Biochemist: The target is a bacterial four helix bundle protein, with the sequence MDYATDFNEKYRQRTKLFAVSVIRFYSAFCKHDDETRILGKQLLRSGTSVAANFRAVTRGRSNAEKFSKLCIVVEETDESLFWLELLEEALLIETKHIESIKREAEELLKIFSITRKKWRQQ

The starting minibinder is MIFISYDDLTPEERRERRRYLLEVLRDAFEAAAWAKKNSDGENRRALANLMENIEEPIDELERAQ

Predicted complex (target, then binder):
């Protein structure tokens, strides 16, 4: 197995689990008032889009297509982090409930930003 | 699990929180607009999409006032 295949399978699974975490987080914490639901809906869209677009990276038929989709993955991960930070900073959701998913978004953002930088040089 | 609900905030505190959210979102929209103006290609399109995704909750929060 080459490293590209291992990377694709690892992060296809990890982004899928992140999307599940976002869905469960929304269901548990974001439906209880208008402000939280409104911001939570944006998080739900962006967080599930991370997984959908990384899956598209793995299925791309050219390096340009893969890079374009990876750029979207970075953007949606960063947007997800923005919504999570705002939910916490506006006192909509306590830190203890959001810390884990926010840290995962931060880690994914670092990984995909580095990958985008490397792929831009190709 | 117990989490923060609107019952933990006074009506005044809730109005202040909504005002804060609108302020942050409007600032983010303007920052994205400025960055878009200075971008091209995929970055410009990405910033346009982000602006749309910020504008939607702004509109929804404003309608609740």
């Amino acid at each position: 197995m080459d490293y590209a295949t291992d990377f694709n399978e690892k992060y296809r699974q990890r982004t899928k689990l992140f999307a599940v975490s976002v869905i469960r987080f929304y269901s548990a914490f974001c439906k209880h008032d208008d402000e939280t639901r409104i911001l939570g809906k944006q998080l739900l869209r962006s967080g599930t889009s991370v997984a959908a677009n990384f899956r598209a990276v793995t299925r791309g038929r050219s390096n340009a297509e893969k890079f374009s989709k990876l750029c979207i993955v970075v953007e949606e991960t960063d947007e997800s982090l923005f919504w999570l930070e705002l939910l916490e900073e506006a006192l909509l959701i306590e830190t203890k409930h959001i810390e884990s998913i926010k840290r995962e978004a931060e880690e994914l953002l670092k990984i995909f930003s580095i990958t985008r930088k490397k792929w831009r040089q190709q | 699990m117990i989490f923060i609900s609107y019952d933990d905030l006074t009506p005044e505190e809730r109005r202040e929180r909504r005002r804060y959210l609108l302020e942050v979102l409007r600032d983010a929209f303007e920052a994205a607009a400025w960055a878009k103006k200075n971008s091209d290609g995929e970055n410009r399109r990405a910033l346009a999409n982000l602006m749309e995704n910020i504008e939607e909750p702004i509109d929804e929060l404003e309608r609740a006032q």

All structures and effects here come from computation, not experiment. What do the binder replacements L25R and N53Y do together?

Structural biologist: They are predicted to be strongly deleterious, leaving no reliable pose. Binder Leu25 had rested on target Phe82, Trp83 and Leu86, while binder Asn53 hydrogen-bonded to target Gln42 and Glu79. A buried charge or an oversized ring could be responsible, but their effects cannot be separated.

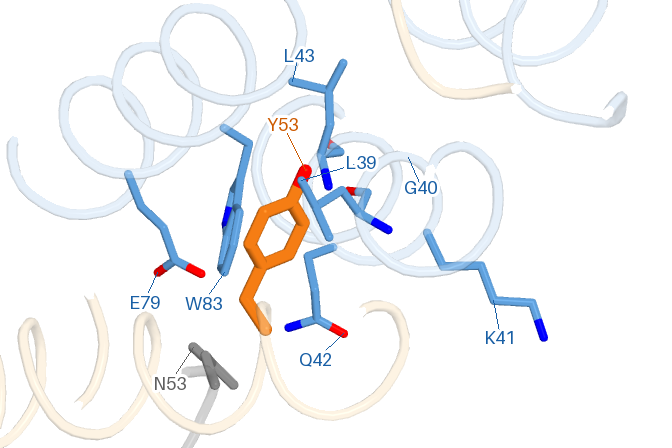
N53Y is overlaid on the earlier pose near target Gln42, Glu79 and Trp83, with the old side chain gray, the new orange and target residues blue. Throughout, dashed lines are the polar contacts of just the one model drawn; the text goes by what most predictions agree on, which may be fewer bonds.

Biochemist: What about E60V, in the binder's second helix?

Structural biologist: Predicted binding is reduced. Valine still touches target Ile38, but binder Leu61 loses its contact with that residue, and binder Asn53 stops packing against target Glu79. A beta-branched residue may sit poorly at this point in the helix.

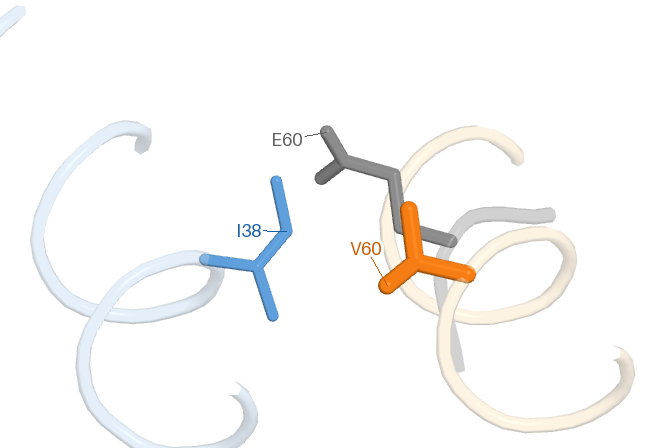
E60V is shown beside target Ile38.

Biochemist: And I2K with V24L?

Structural biologist: The pair is predicted to be beneficial and becomes the incumbent, the design that later steps build on. In the first helix, Leu24 extends beyond target Leu86 to Glu89 and Ala90. Position 2 only grazes the target either way, although binder Phe3 now meets target Leu91, Leu92 and Ile93. Leucine's reach plausibly helps, but neither replacement is tested alone.

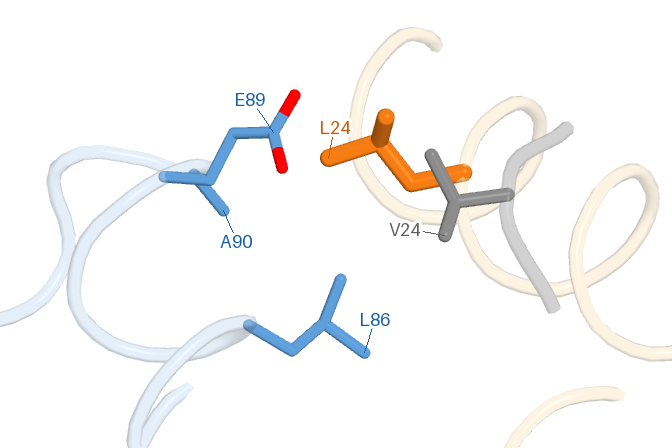
V24L is shown with target Leu86, Glu89 and Ala90.

Biochemist: How does L61N fare?

Structural biologist: It is heavily disfavored by the calculation, and no dependable complex emerges. Leu61 had lain against target Glu35 and Ile38, and a polar amide probably cannot supply that hydrophobic cover.

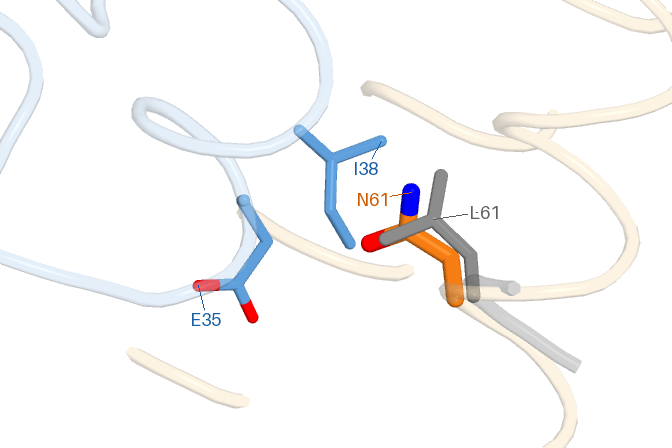
L61N appears with target Glu35 and Ile38.

Biochemist: What does R18K do in the first helix?

Structural biologist: It is predicted to be neutral, so the incumbent stands. Lysine still lies against target Glu35 but lacks arginine's salt bridge to it, suggesting that this bridge is dispensable.

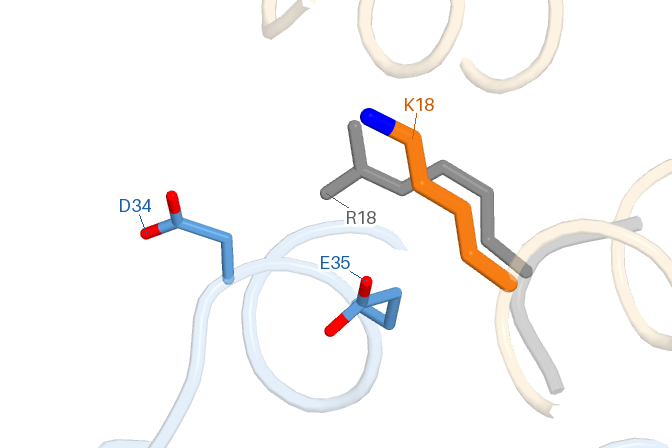
R18K is drawn near target Asp34 and Glu35.

Biochemist: And L61I?

Structural biologist: Predicted binding is improved, and Ile61 is carried forward. It touches the same target residues, Glu35 and Ile38. Elsewhere, binder Leu21 gains target Ala90 and Leu92, and binder Leu50 gains target Phe82. The differently shaped hydrophobe may let both helices seat more closely.

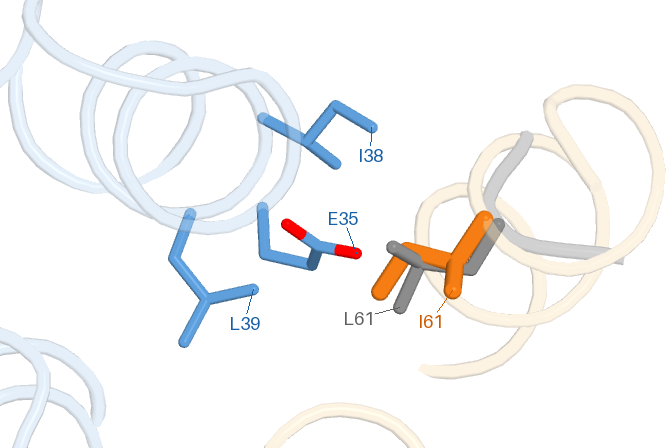
L61I is shown with target Glu35, Ile38 and Leu39.

Biochemist: What happens with P57L, a turn away?

Structural biologist: It is predicted to destabilize the complex severely, with no convincing placement of the binder. Pro57 had nestled among target Ile38, Gln42 and Trp83, where leucine may be too long to fit.

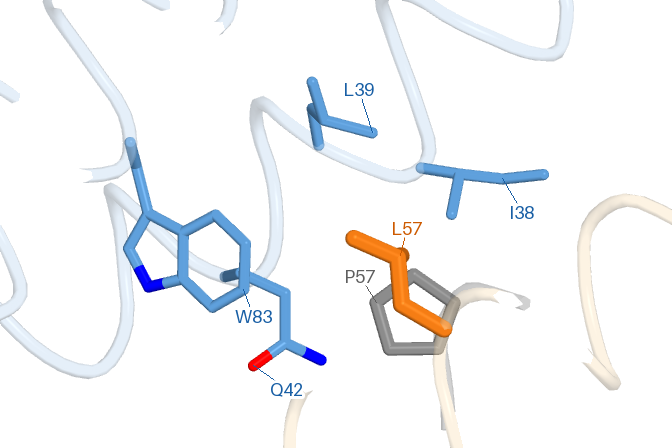
P57L appears among target Ile38, Leu39, Gln42 and Trp83.

Biochemist: How about D7T with N49Q?

Structural biologist: This step is disfavored by the calculation. The hydrogen bond from Asp7, in the binder's opening loop, to target His32 disappears, as does the salt bridge from binder Arg17 to target Glu35. Position 49 makes no lasting contact either way, so the loop change is the likelier cause, though unproven.

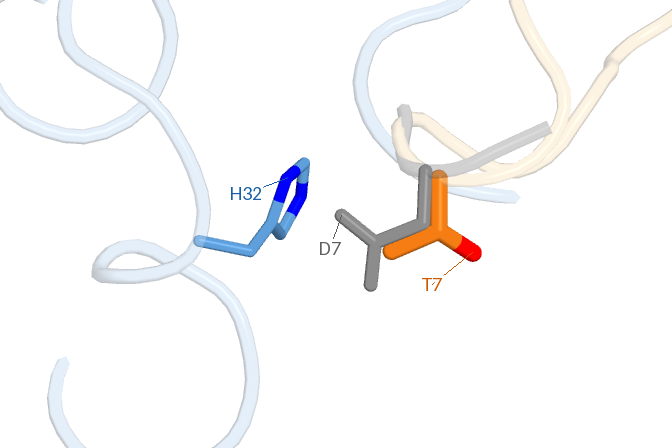
D7T is shown near target His32.

Biochemist: What does N53L do?

Structural biologist: Predicted binding is sharply reduced, and the pose becomes uncertain. Leucine is close to asparagine in size but has no polar side-chain atoms, which the site beside target Gln42 and Glu79 seems to need.

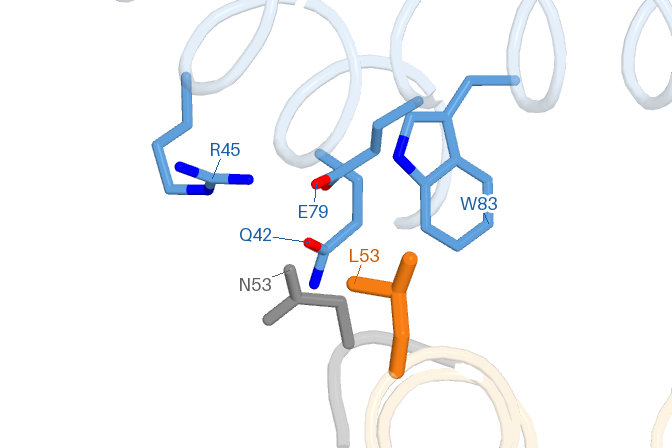
N53L is drawn with target Gln42, Arg45, Glu79 and Trp83.

Biochemist: And D7S with E60R?

Structural biologist: They are predicted to be deleterious. Ser7 lacks the bond to target His32. Arg60 still touches target Ile38 but loses the incumbent's salt bridge to target Lys41. Binder Phe3, Arg17 and Ile61 also give up interactions with target Leu92, Glu35 and Ile38, respectively. Both steps that remove Asp7 break that Arg17 bridge, hinting that aspartate helps organize this region.

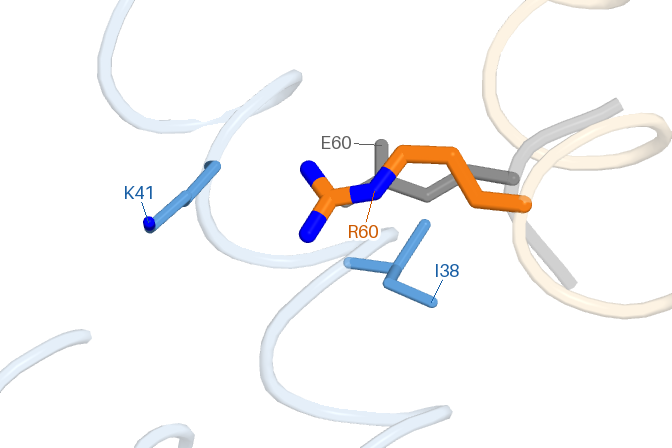
E60R appears beside target Ile38 and Lys41.

Biochemist: What about N53D?

Structural biologist: Predicted binding is essentially unchanged, so Asn53 stays. Aspartate keeps the backbone hydrogen bond with target Gln42 and gains a salt bridge to target Arg45, but it puts a negative charge beside target Glu79, formerly a hydrogen-bond partner. Binder Leu50 also slips off target Phe82. The gain and losses may cancel.

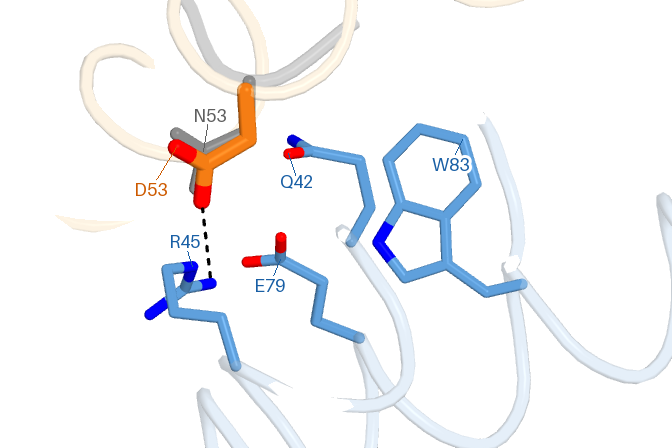
N53D is shown among target Gln42, Arg45, Glu79 and Trp83.

Biochemist: How does E56Y compare with the incumbent?

Structural biologist: It is predicted to be neutral and is not kept. Either side chain only brushes target Gln42 from the second helix. Binder Glu60 loses its bridge to target Lys41, and binder Ile61 its contact with target Ile38, at no evident cost.

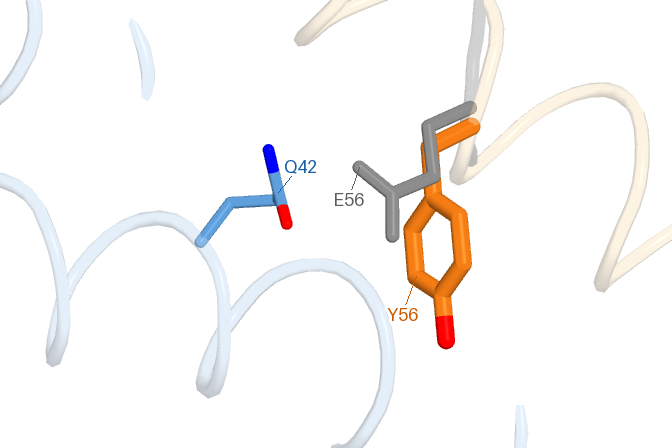
E56Y is drawn near target Gln42.

Biochemist: And Y20W, in the first helix?

Structural biologist: The calculation has no clear preference, so Tyr20 remains. Both rings rest on target Ala90. Tyrosine hydrogen-bonds to target Glu89 and tryptophan to that residue's backbone, so they appear to do comparable jobs.

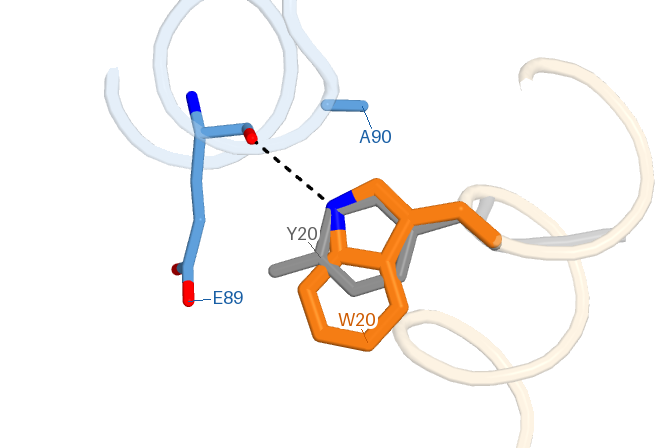
Y20W appears with target Glu89 and Ala90.

Biochemist: What does the charge reversal E56K do?

Structural biologist: Predicted binding is about the same, and Glu56 stays. Lysine also just skims target Gln42, although binder Asn53 loses its backbone hydrogen bond there. Position 56 seems too peripheral for its charge to matter much.

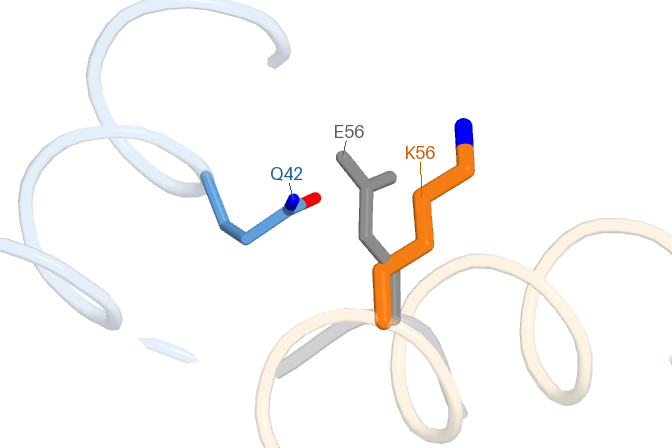
E56K is shown beside target Gln42.

Biochemist: What about Y20F with L24I?

Structural biologist: Together they are predicted to destabilize the complex. Both positions lose target Glu89: phenylalanine lacks the hydrogen-bonding hydroxyl, and isoleucine reaches only target Leu86 and Ala90. Binder Leu21 also loses target Ala90. Either replacement could account for the decline.

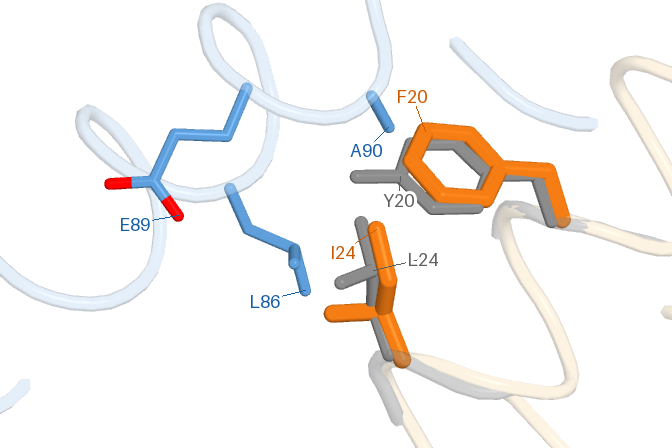
L24I and Y20F are drawn with target Leu86, Glu89 and Ala90.

Biochemist: And L25H with L50F?

Structural biologist: They are predicted to be strongly deleterious, yielding no trustworthy pose. Leu25 had covered target Trp83 and Leu86, while Leu50, on the second helix, met target Glu79 and Phe82. Histidine may be too polar, phenylalanine too bulky, or both.

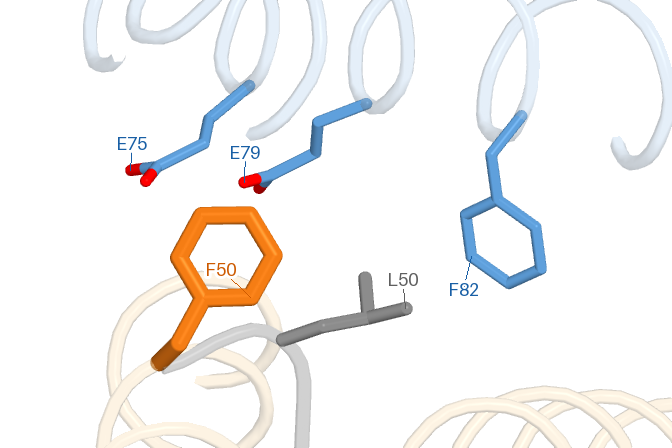
L50F is overlaid on the earlier pose near target Glu75, Glu79 and Phe82.

Biochemist: How do F3Y and P57V fare?

Structural biologist: They are favored by the calculation, and both enter the incumbent. Tyr3 keeps the contacts along the target loop from Leu91 to Glu94, and Val57 keeps target Ile38, Gln42 and Trp83. Binder Ala64 now reaches target Asp34, and binder Asn53 trades its backbone bond with target Gln42 for packing. Binder Leu21 and Leu25 lose target Leu92 and Trp83, respectively. Valine may fit where leucine cannot while restoring the backbone NH that proline lacks, but the contacts do not show which replacement helps.

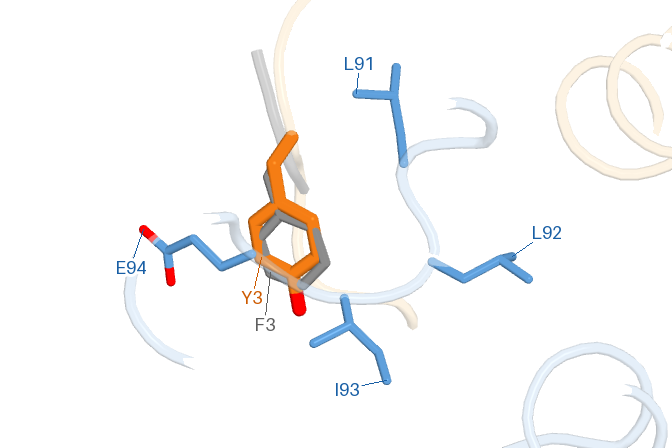
F3Y is shown along target Leu91, Leu92, Ile93 and Glu94.

Biochemist: What about E42D with E60D?

Structural biologist: The pair is predicted to be neutral and is not adopted. Glu42, on the binder's second helix, had touched target Cys71 and paired with target Arg120, whereas the shorter Asp42 hardly reaches the surface. Asp60 keeps target Ile38 but loses target Lys41. These salt bridges may contribute little, or a new contact from binder Leu21 to target Leu86 may compensate.

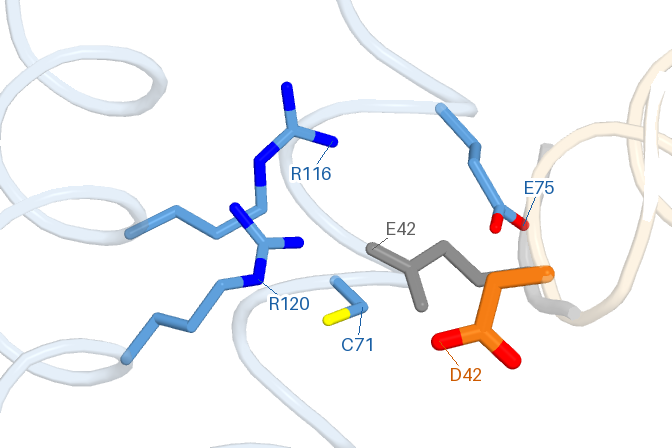
E42D appears near target Cys71, Glu75, Arg116 and Arg120.

Biochemist: Which design is best overall?

Structural biologist: The one carrying I2K, F3Y, V24L, P57V and L61I, whose predicted binding is greatly improved over the start. Its sequence is MKYISYDDLTPEERRERRRYLLELLRDAFEAAAWAKKNSDGENRRALANLMENIEEVIDEIERAQ

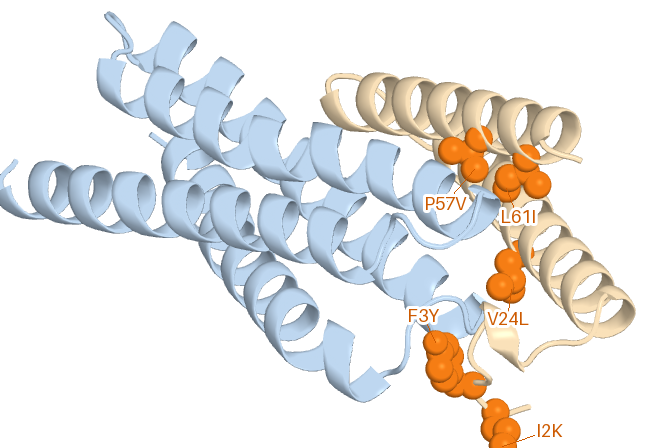
The final complex shows the target in pale blue and the binder in pale orange, with side chains that differ from the start as orange spheres.

Biochemist: So what does this target want from a binder?

Structural biologist: The predictions favor closely fitted aliphatic side chains on both helices. Binder Leu21, Leu24 and Leu25 cover the target surface around Leu86 and Ala90, and binder Leu50 meets target Phe82. Near target Ile38, they favor a compact residue such as valine at binder position 57 and a hydrophobe at 61, with isoleucine preferred to leucine.

Around that core, the favored binder has an aromatic ring at 3 against the target loop, a hydrogen-bonding aromatic at 20, a small polar residue at 53 and probably Asp7 facing target His32. Binder Arg17 pairs with target Asp33 and Glu35, though it is never varied. Acidic residues fare best at 60, while 18, 42 and 56 tolerate the replacements tried.

The predictions argue most clearly against leucine at 53 or 57 and asparagine at 61. Polar or charged residues at 25 and large rings at 50 or 53 also look unfavorable, although that evidence comes only from paired replacements.